Side-chain replacements in a minibinder against Pathogenicity locus

The target is the Pathogenicity locus protein from Methanosarcinaceae, or possibly one domain of it.

Target sequence: MSGSKKEETLKELMQMPGFGKKSAEQLWDLGIRSISELKERDPELMYLELIDLRGRHIDRCVLYGFREAVYYASHKNPEPDLLKWWNWSDKNMEKKKNEKK

Starting minibinder sequence: SEEELLADMLRQLEEVLAGDRNIRRRSGEVFRKLAGLVTYFVDYGSLEEIPEFLQFVRRELRADGVSERNIDRAIRIARRDLERIFRNR

Structure prediction before any mutation:
């Protein structure tokens, strides 16, 4: 018997570095059904939507993972350092902006 | 169990930060941030990533004003217990 559609989706989402079952289920709850659907998503809005869906505090590290996921989905040859969710912290986002100035 | 190792690590990290005179009343806030980072890393990180993750944690604790002595203690605890968690998988 084939697995459920949800389980197949979770397996795909878990291909993203740093995405285990818990984070893949968060994406599922947000309505994400494939990696390619992340290309045009806004990770900040995804985080706010998850907070609203759960009705409680969500650790900010989840946002860092969402930033990584959108980046992964949007690039054919992603840079290895940008596949580490902690590099998507708010401080690292500001640092990259300042370096480009 | 892994849950017990994580809980013990977090208890020790909380004690280290609570004893830091540089951050005083902010120790609870600093600890909750550290606990979030470590817990997320246990769920989604890997053994090979521990050194780089801990360099990131060191930078975060330094930015929060934690003394160098207590940063070193926290990193030592986290390295030991994260390695135990991942090697037992």
């Amino acid at each position: 018997m084939s697995g459920s559609k949800k389980e197949e989706t979770l397996k795909e989402l878990m291909q993203m570095p740093g995405f285990g079952k818990k984070s893949a289920e968060q994406l599922w709850d947000l309505g994400i059904r494939s990696i390619s659907e992340l290309k045009e998503r806004d990770p900040e809005l995804m985080y706010l939507e998850l907070i609203d869906l759960r009705g409680r505090h969500i650790d900010r590290c989840v946002l860092y993972g969402f930033r990584e996921a959108v980046y992964y989905a949007s690039h054919k040859n992603p840079e290895p350092d940008l596949l580490k969710w902690w590099n998507w912290s708010d401080k690292n986002m500001e640092k990259k902006k300042n370096e480009k100035k | 169990s892994e849950e017990e190792l994580l809980a013990d690590m977090l208890r020790q990290l909380e004690e280290v930060l609570a004893g830091d005179r540089n951050i005083r009343r902010r120790s609870g806030e600093v600890f909750r941030k550290l606990a979030g980072l470590v817990t997320y890393f246990v769920d989604y990180g890997s053994l090979e990533e521990i050194p780089e993750f801990l360099q990131f944690v060191r930078r975060e604790l330094r930015a929060d004003g934690v003394s160098e002595r207590n940063i070193d203690r926290a990193i030592r605890i986290a390295r030991r217990d994260l390695e135990r968690i991942f090697r037992n998988r």

All structures and binding effects described here are computed predictions, not measurements.

The first binder mutant, G36P+F56I, is expected to be a weaker binder than the starting design, which serves as the reference. Neither can be placed reliably on the target, so contacts do not explain the difference, although proline may distort the binder's helix 2.

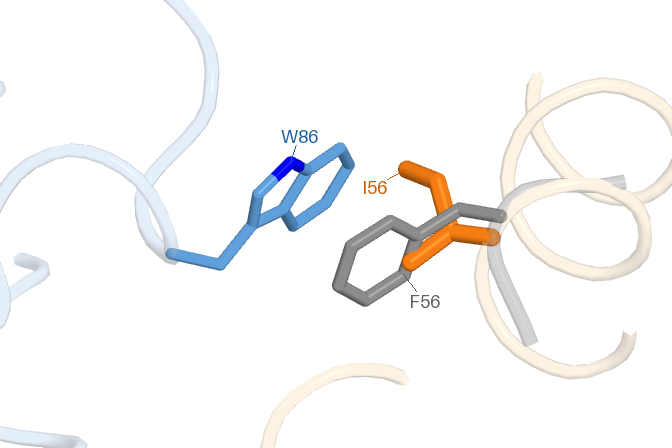
F56I is shown near target W86, with the old binder laid onto the new pose, the old side chain gray, the new one orange and the target blue. Here and below, any dashes link polar atoms that lie close in one sampled model; a bond that most other predictions lack is treated as absent in the text.

L37K+Y40E is predicted to diminish binding. It exchanges two largely hydrophobic side chains in helix 2 for charged ones. Lost nonpolar surface is a possible cause, but the binding mode remains undefined.

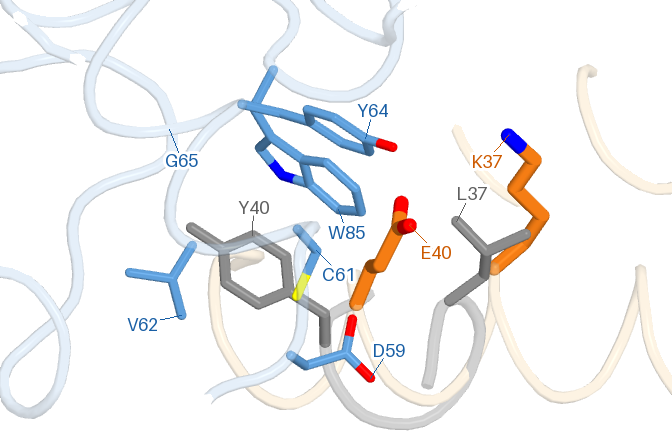
L37K+Y40E is shown with target D59, C61, V62 and W85.

For E49Q+F56T, predicted affinity is lower. Helix 3 loses a negative charge and an aromatic ring, again with no dependable model of the complex to show which matters.

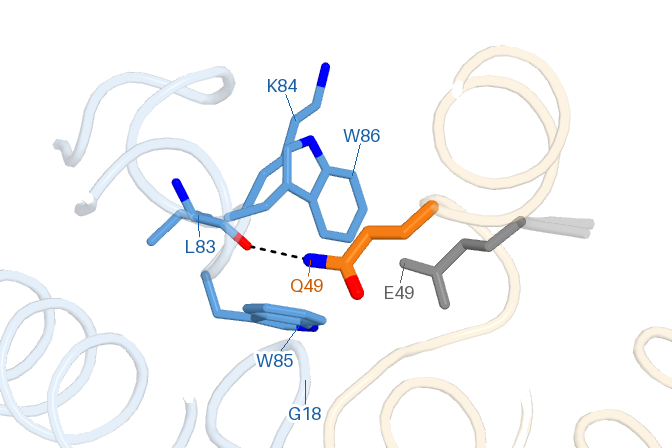
E49Q is shown with target K84, W85 and W86.

E2D+Y44N is predicted to boost binding greatly and becomes the reference. The binder now adopts a defined position, with N44 of helix 2 resting against target G18 and hydrogen bonding to target S23 and the G20 backbone. Binder D2, in helix 1, makes no persistent contact. The gain therefore probably comes from position 44, where a smaller side chain may fit against a target loop that cannot accommodate tyrosine.

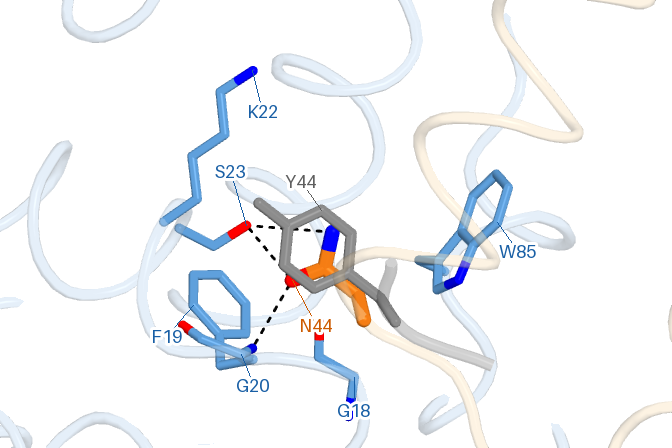
Y44N is shown with target G18, G20 and S23.

K33I+N44Y is expected to be a much weaker binder than this reference. Binder K33 has no lasting contact to lose, whereas restoring tyrosine removes the hydrogen-bonding amide of N44. The complex becomes uncertain again, consistent with a ring being too large here.

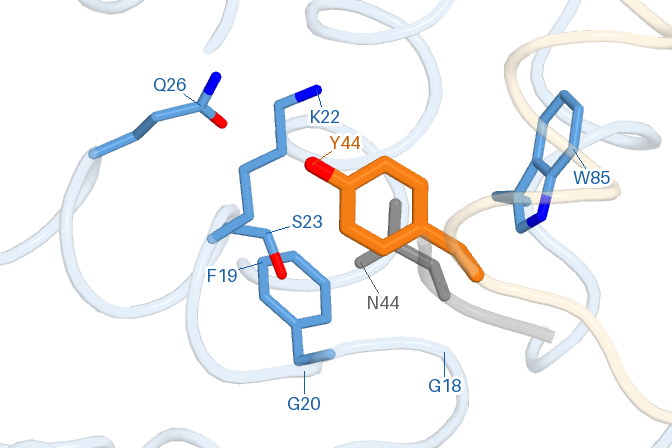
N44Y is shown beside target G18, F19, G20 and S23.

E52Y+F56L+E60I is predicted to weaken binding sharply. In the reference, binder E52 lies against target K84 and W86 and forms a salt bridge with K84, despite the like charge of nearby D81. Binder F56 rests on target W86, while E60 only grazes target K91. The mutant has no reliable placement, plausibly because the salt bridge and aromatic packing disappear together.

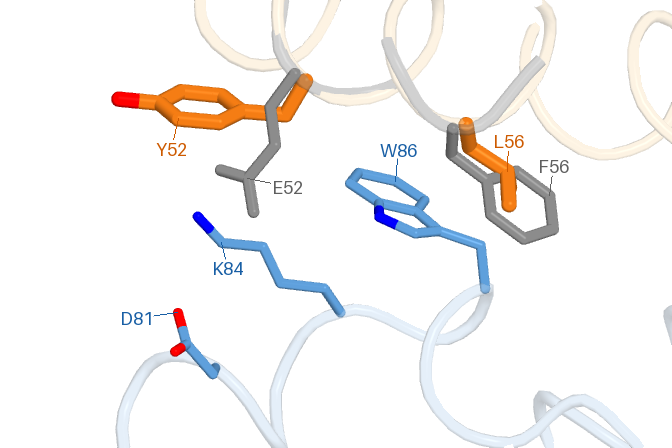
E52Y+F56L is shown with target D81, K84 and W86, with the mutant laid onto the reference pose.

With L37E+R59S+A63S, predicted affinity is higher, and all three replacements are carried forward. Binder R59 has no persistent contact and A63 only brushes target K91, but both serines hydrogen bond to that lysine, S59 also through its backbone. Binder position 37 keeps its contact with target C61 and loses the one with W85. Hydroxyl groups suit a lysine's amino group, and the new bonds may outweigh the lost packing, though no replacement is tested alone.

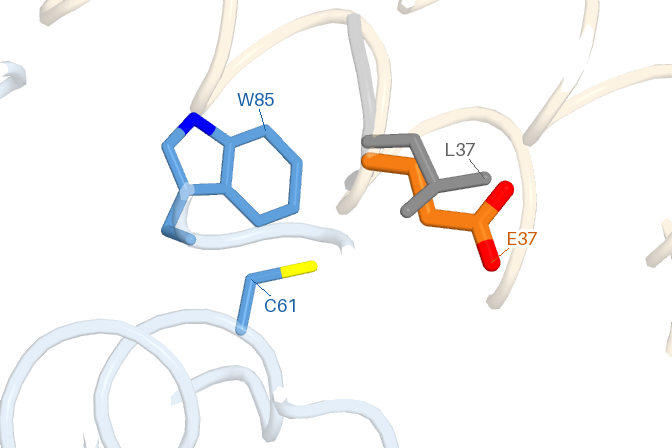
L37E is shown with target C61 and W85.

D43A+S59Y is predicted to diminish binding. Tyrosine at binder position 59 loses the hydrogen bonds to target K91 and finds no other steady partner. At position 43, alanine retains a faint contact with target G20 but not K22. The K91 bonds are the more obvious loss, but either replacement could contribute.

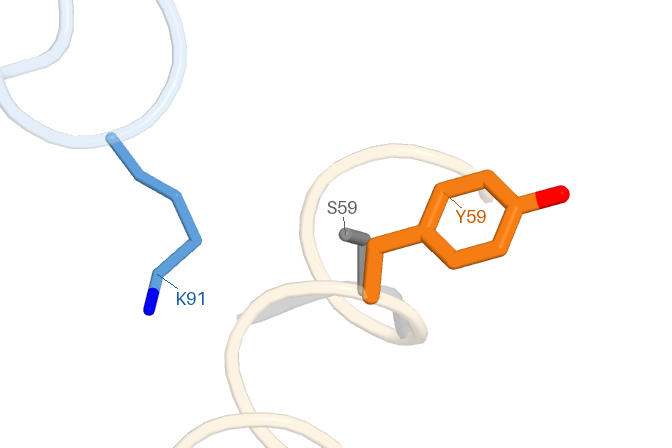
S59Y is shown near target K91.

Y40I+F56K has a far lower predicted affinity. In the reference, binder Y40 covers target C61, V62 and W85, and binder F56 lies against target W85, W86 and S89. Without these rings the binder has no well-defined position, suggesting that a smaller branched side chain and a charged one together cover this mostly hydrophobic surface poorly.

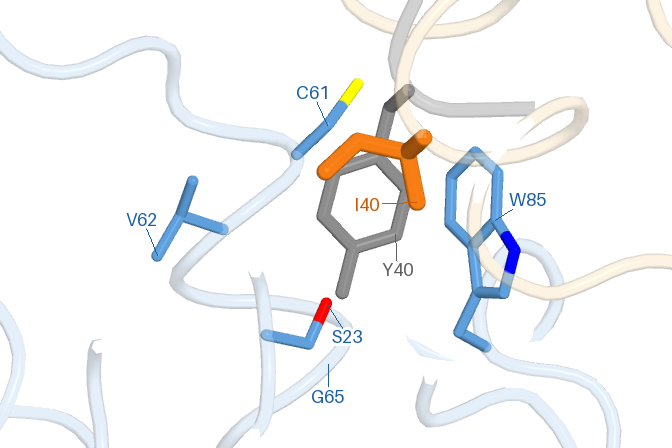
Y40I is shown with target C61, V62 and W85.

G36K+S59W+S63E is expected to be a far weaker binder. Binder G36 sits just within reach of target D59 and C61, where lysine may be crowded despite the nearby negative charge. Both serines that bond to target K91 are also removed. The mutant complex is too uncertain to separate these effects.

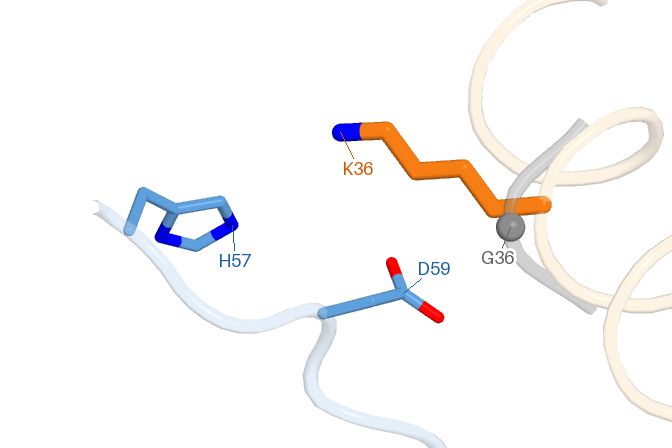
G36K is shown with target H57 and D59.

F41L+N44G is predicted to strengthen binding and becomes the reference. Both positions lose direct contact: L41 only skims target W85 and W86, against which F41 packs, and G44 gives up the asparagine's hydrogen bonds for light contact with target G18, F19 and G20. Their neighbors adjust, however. Binder D43 now packs against target G20, Y40 reaches target S23, and E37 shifts from target C61 to W85. Removing bulk may let helix 2 settle more closely, although the two replacements cannot be credited separately.

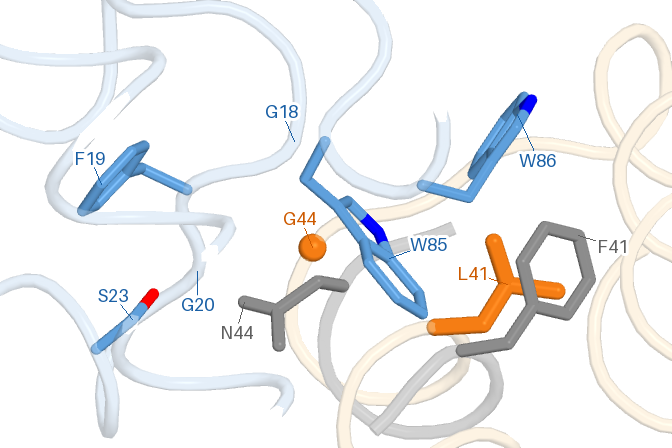
F41L+N44G is shown with target G18, F19, G20, W85 and W86.

E37Y+E52D leaves predicted affinity about the same and is not retained. Binder Y37 contacts target C61 as well as W85, and L41 gains packing against target W86. Binder D52 preserves the salt bridge to target K84, adds a hydrogen bond to W86 and no longer lies close to D81. These apparent gains bring no net benefit, but they suggest that either acidic residue can serve at position 52.

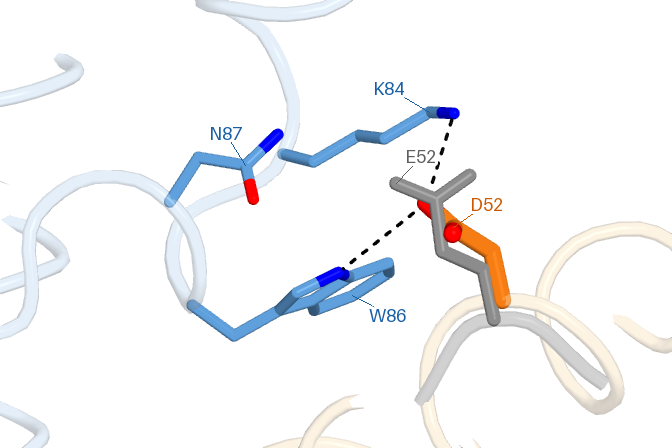
E52D is shown with target K84, W86 and N87.

G44F+F53L+S59F is predicted to diminish binding severely. It puts a ring beside the target's G18–G20 loop, removes the binder ring that rests on target W85 and W86, and eliminates the S59 hydroxyl near target K91. No dependable arrangement remains, as with tyrosine at position 44, though all three replacements may contribute.

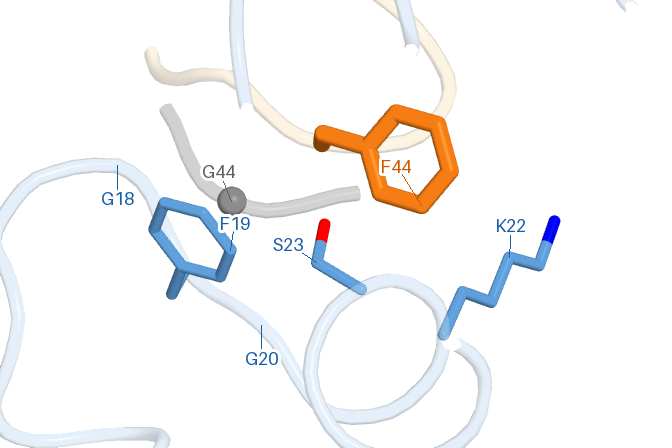
G44F is shown beside target G18, F19 and G20.

Predicted affinity is lower for E52A+F53W+F56L. Binder A52 loses the salt bridge to target K84 and only grazes W86, while L56 keeps target W86 but loses W85 and S89. The bond from binder S59 to target K91 also disappears. Binder W53 still meets both target tryptophans, so the losses at positions 52 and 56 seem the likelier cause.

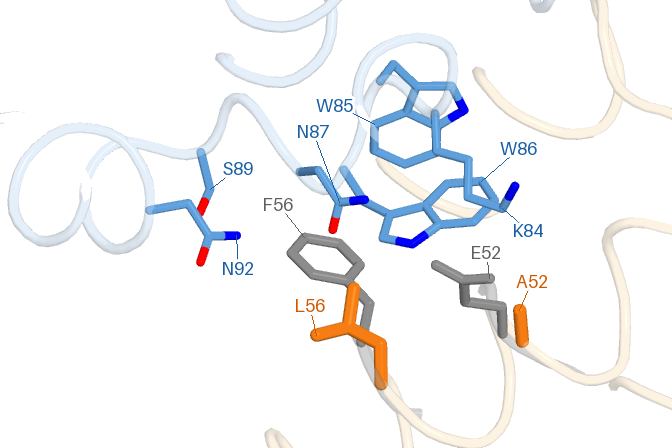
E52A+F56L is shown with target K84, W85, W86 and S89.

G44Y+S59R+S63A is expected to be a much weaker binder. Both serines that engage target K91 are gone, and tyrosine replaces the glycine next to target G18–G20. The binder's position becomes uncertain. Because R59 and A63 allow a defined complex in the E2D+Y44N mutant, crowding at position 44 is the likelier source of that uncertainty.

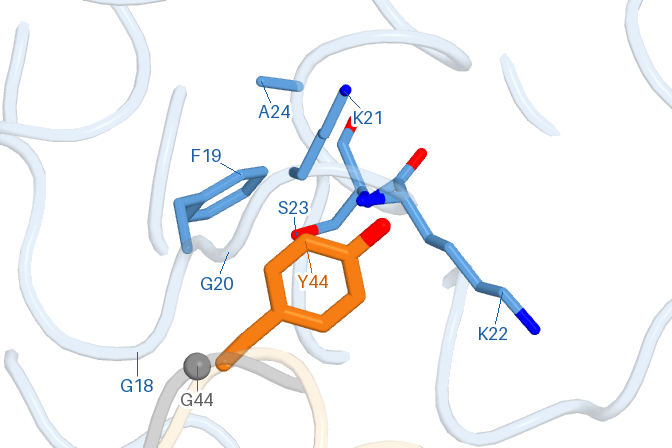
G44Y is shown near target G18, F19 and G20, with the mutant laid onto the reference pose.

D43A+E52M+F53N is predicted to weaken binding greatly. In the current reference, binder D43 hydrogen bonds to the backbone of target K21, K22 and S23 and to the S23 side chain. These residues begin a helix, whose exposed backbone amides suit a carboxylate. Alanine cannot provide this cap, methionine cannot form the salt bridge to target K84, and asparagine offers little nonpolar surface to target W85 and W86. The combined losses probably explain why no clear binding mode emerges.

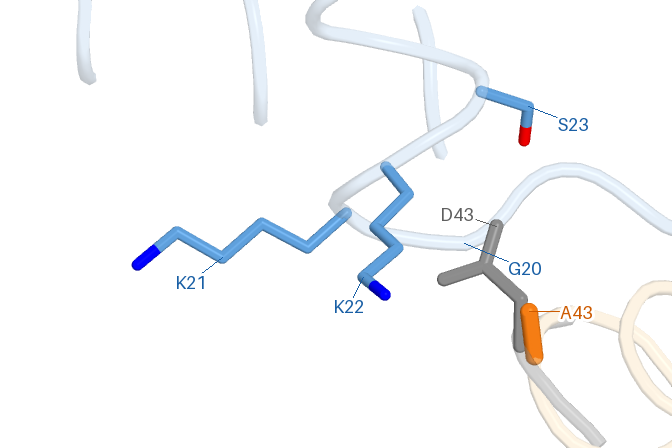
D43A is shown with target G20, K21, K22 and S23, with the mutant laid onto the reference pose.

For D2E+G44N+S59R, predicted affinity is much lower. Binder position 2 still has no persistent contact. N44 recovers its hydrogen bonds to target G20 and S23, and D43 gains a salt bridge to target K22. However, binder D43 and Y40 lose their packing against target G20 and S23, respectively, E37 moves back from target W85 to C61, and R59 merely brushes target K91. Close seating of helix 2 and the serine's hydrogen bond together appear to matter more than the added polar contacts.

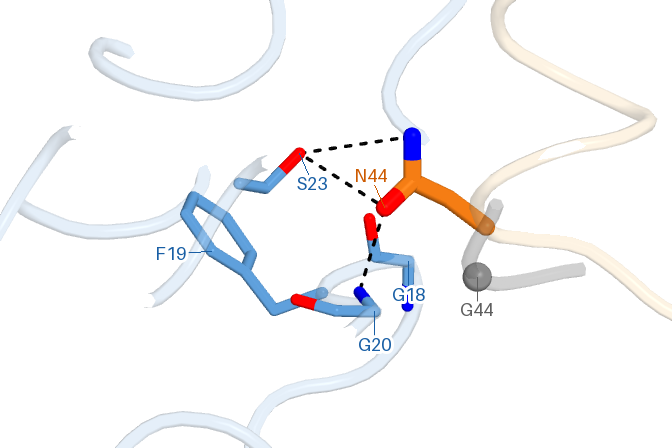
G44N is shown with target G18, F19, G20 and S23.

The best design overall carries E2D+L37E+F41L+Y44G+R59S+A63S. It is expected to be a much stronger binder than the starting design, and its interface is modelled with confidence.

Final minibinder sequence: SDEELLADMLRQLEEVLAGDRNIRRRSGEVFRKLAGEVTYLVDGGSLEEIPEFLQFVRSELRSDGVSERNIDRAIRIARRDLERIFRNR

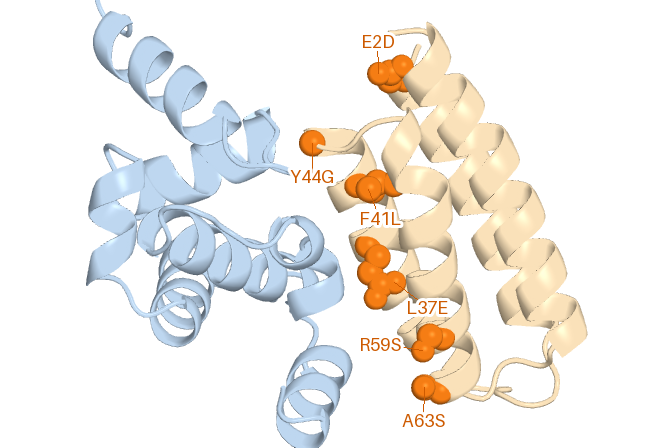
The whole final complex is shown with the target pale blue, the binder pale orange and the side chains that differ from the start as orange spheres.

The predictions favor a binder that covers target W85 and W86 with aromatic side chains, here F53 and F56 from helix 3, with Y40 from helix 2 spanning target W85, C61, V62 and S23. Binder E37 and E49 add packing against target W85 and W86, respectively. Around this center, the favored polar groups are an aspartate at 43 to cap the target helix beginning at K21, an acidic residue at 52 to pair with target K84, and serines at 59 and 63 to hydrogen bond with target K91. Binder position 44 is best kept small, with glycine favored in combination with L41.

The predictions disfavor aromatic rings at binder position 44, bulky residues at 59, non-aromatic residues at 40, 53 and 56, and loss of the carboxylates at 43 and 52. Each of these preferences is inferred from mutants carrying several replacements at once.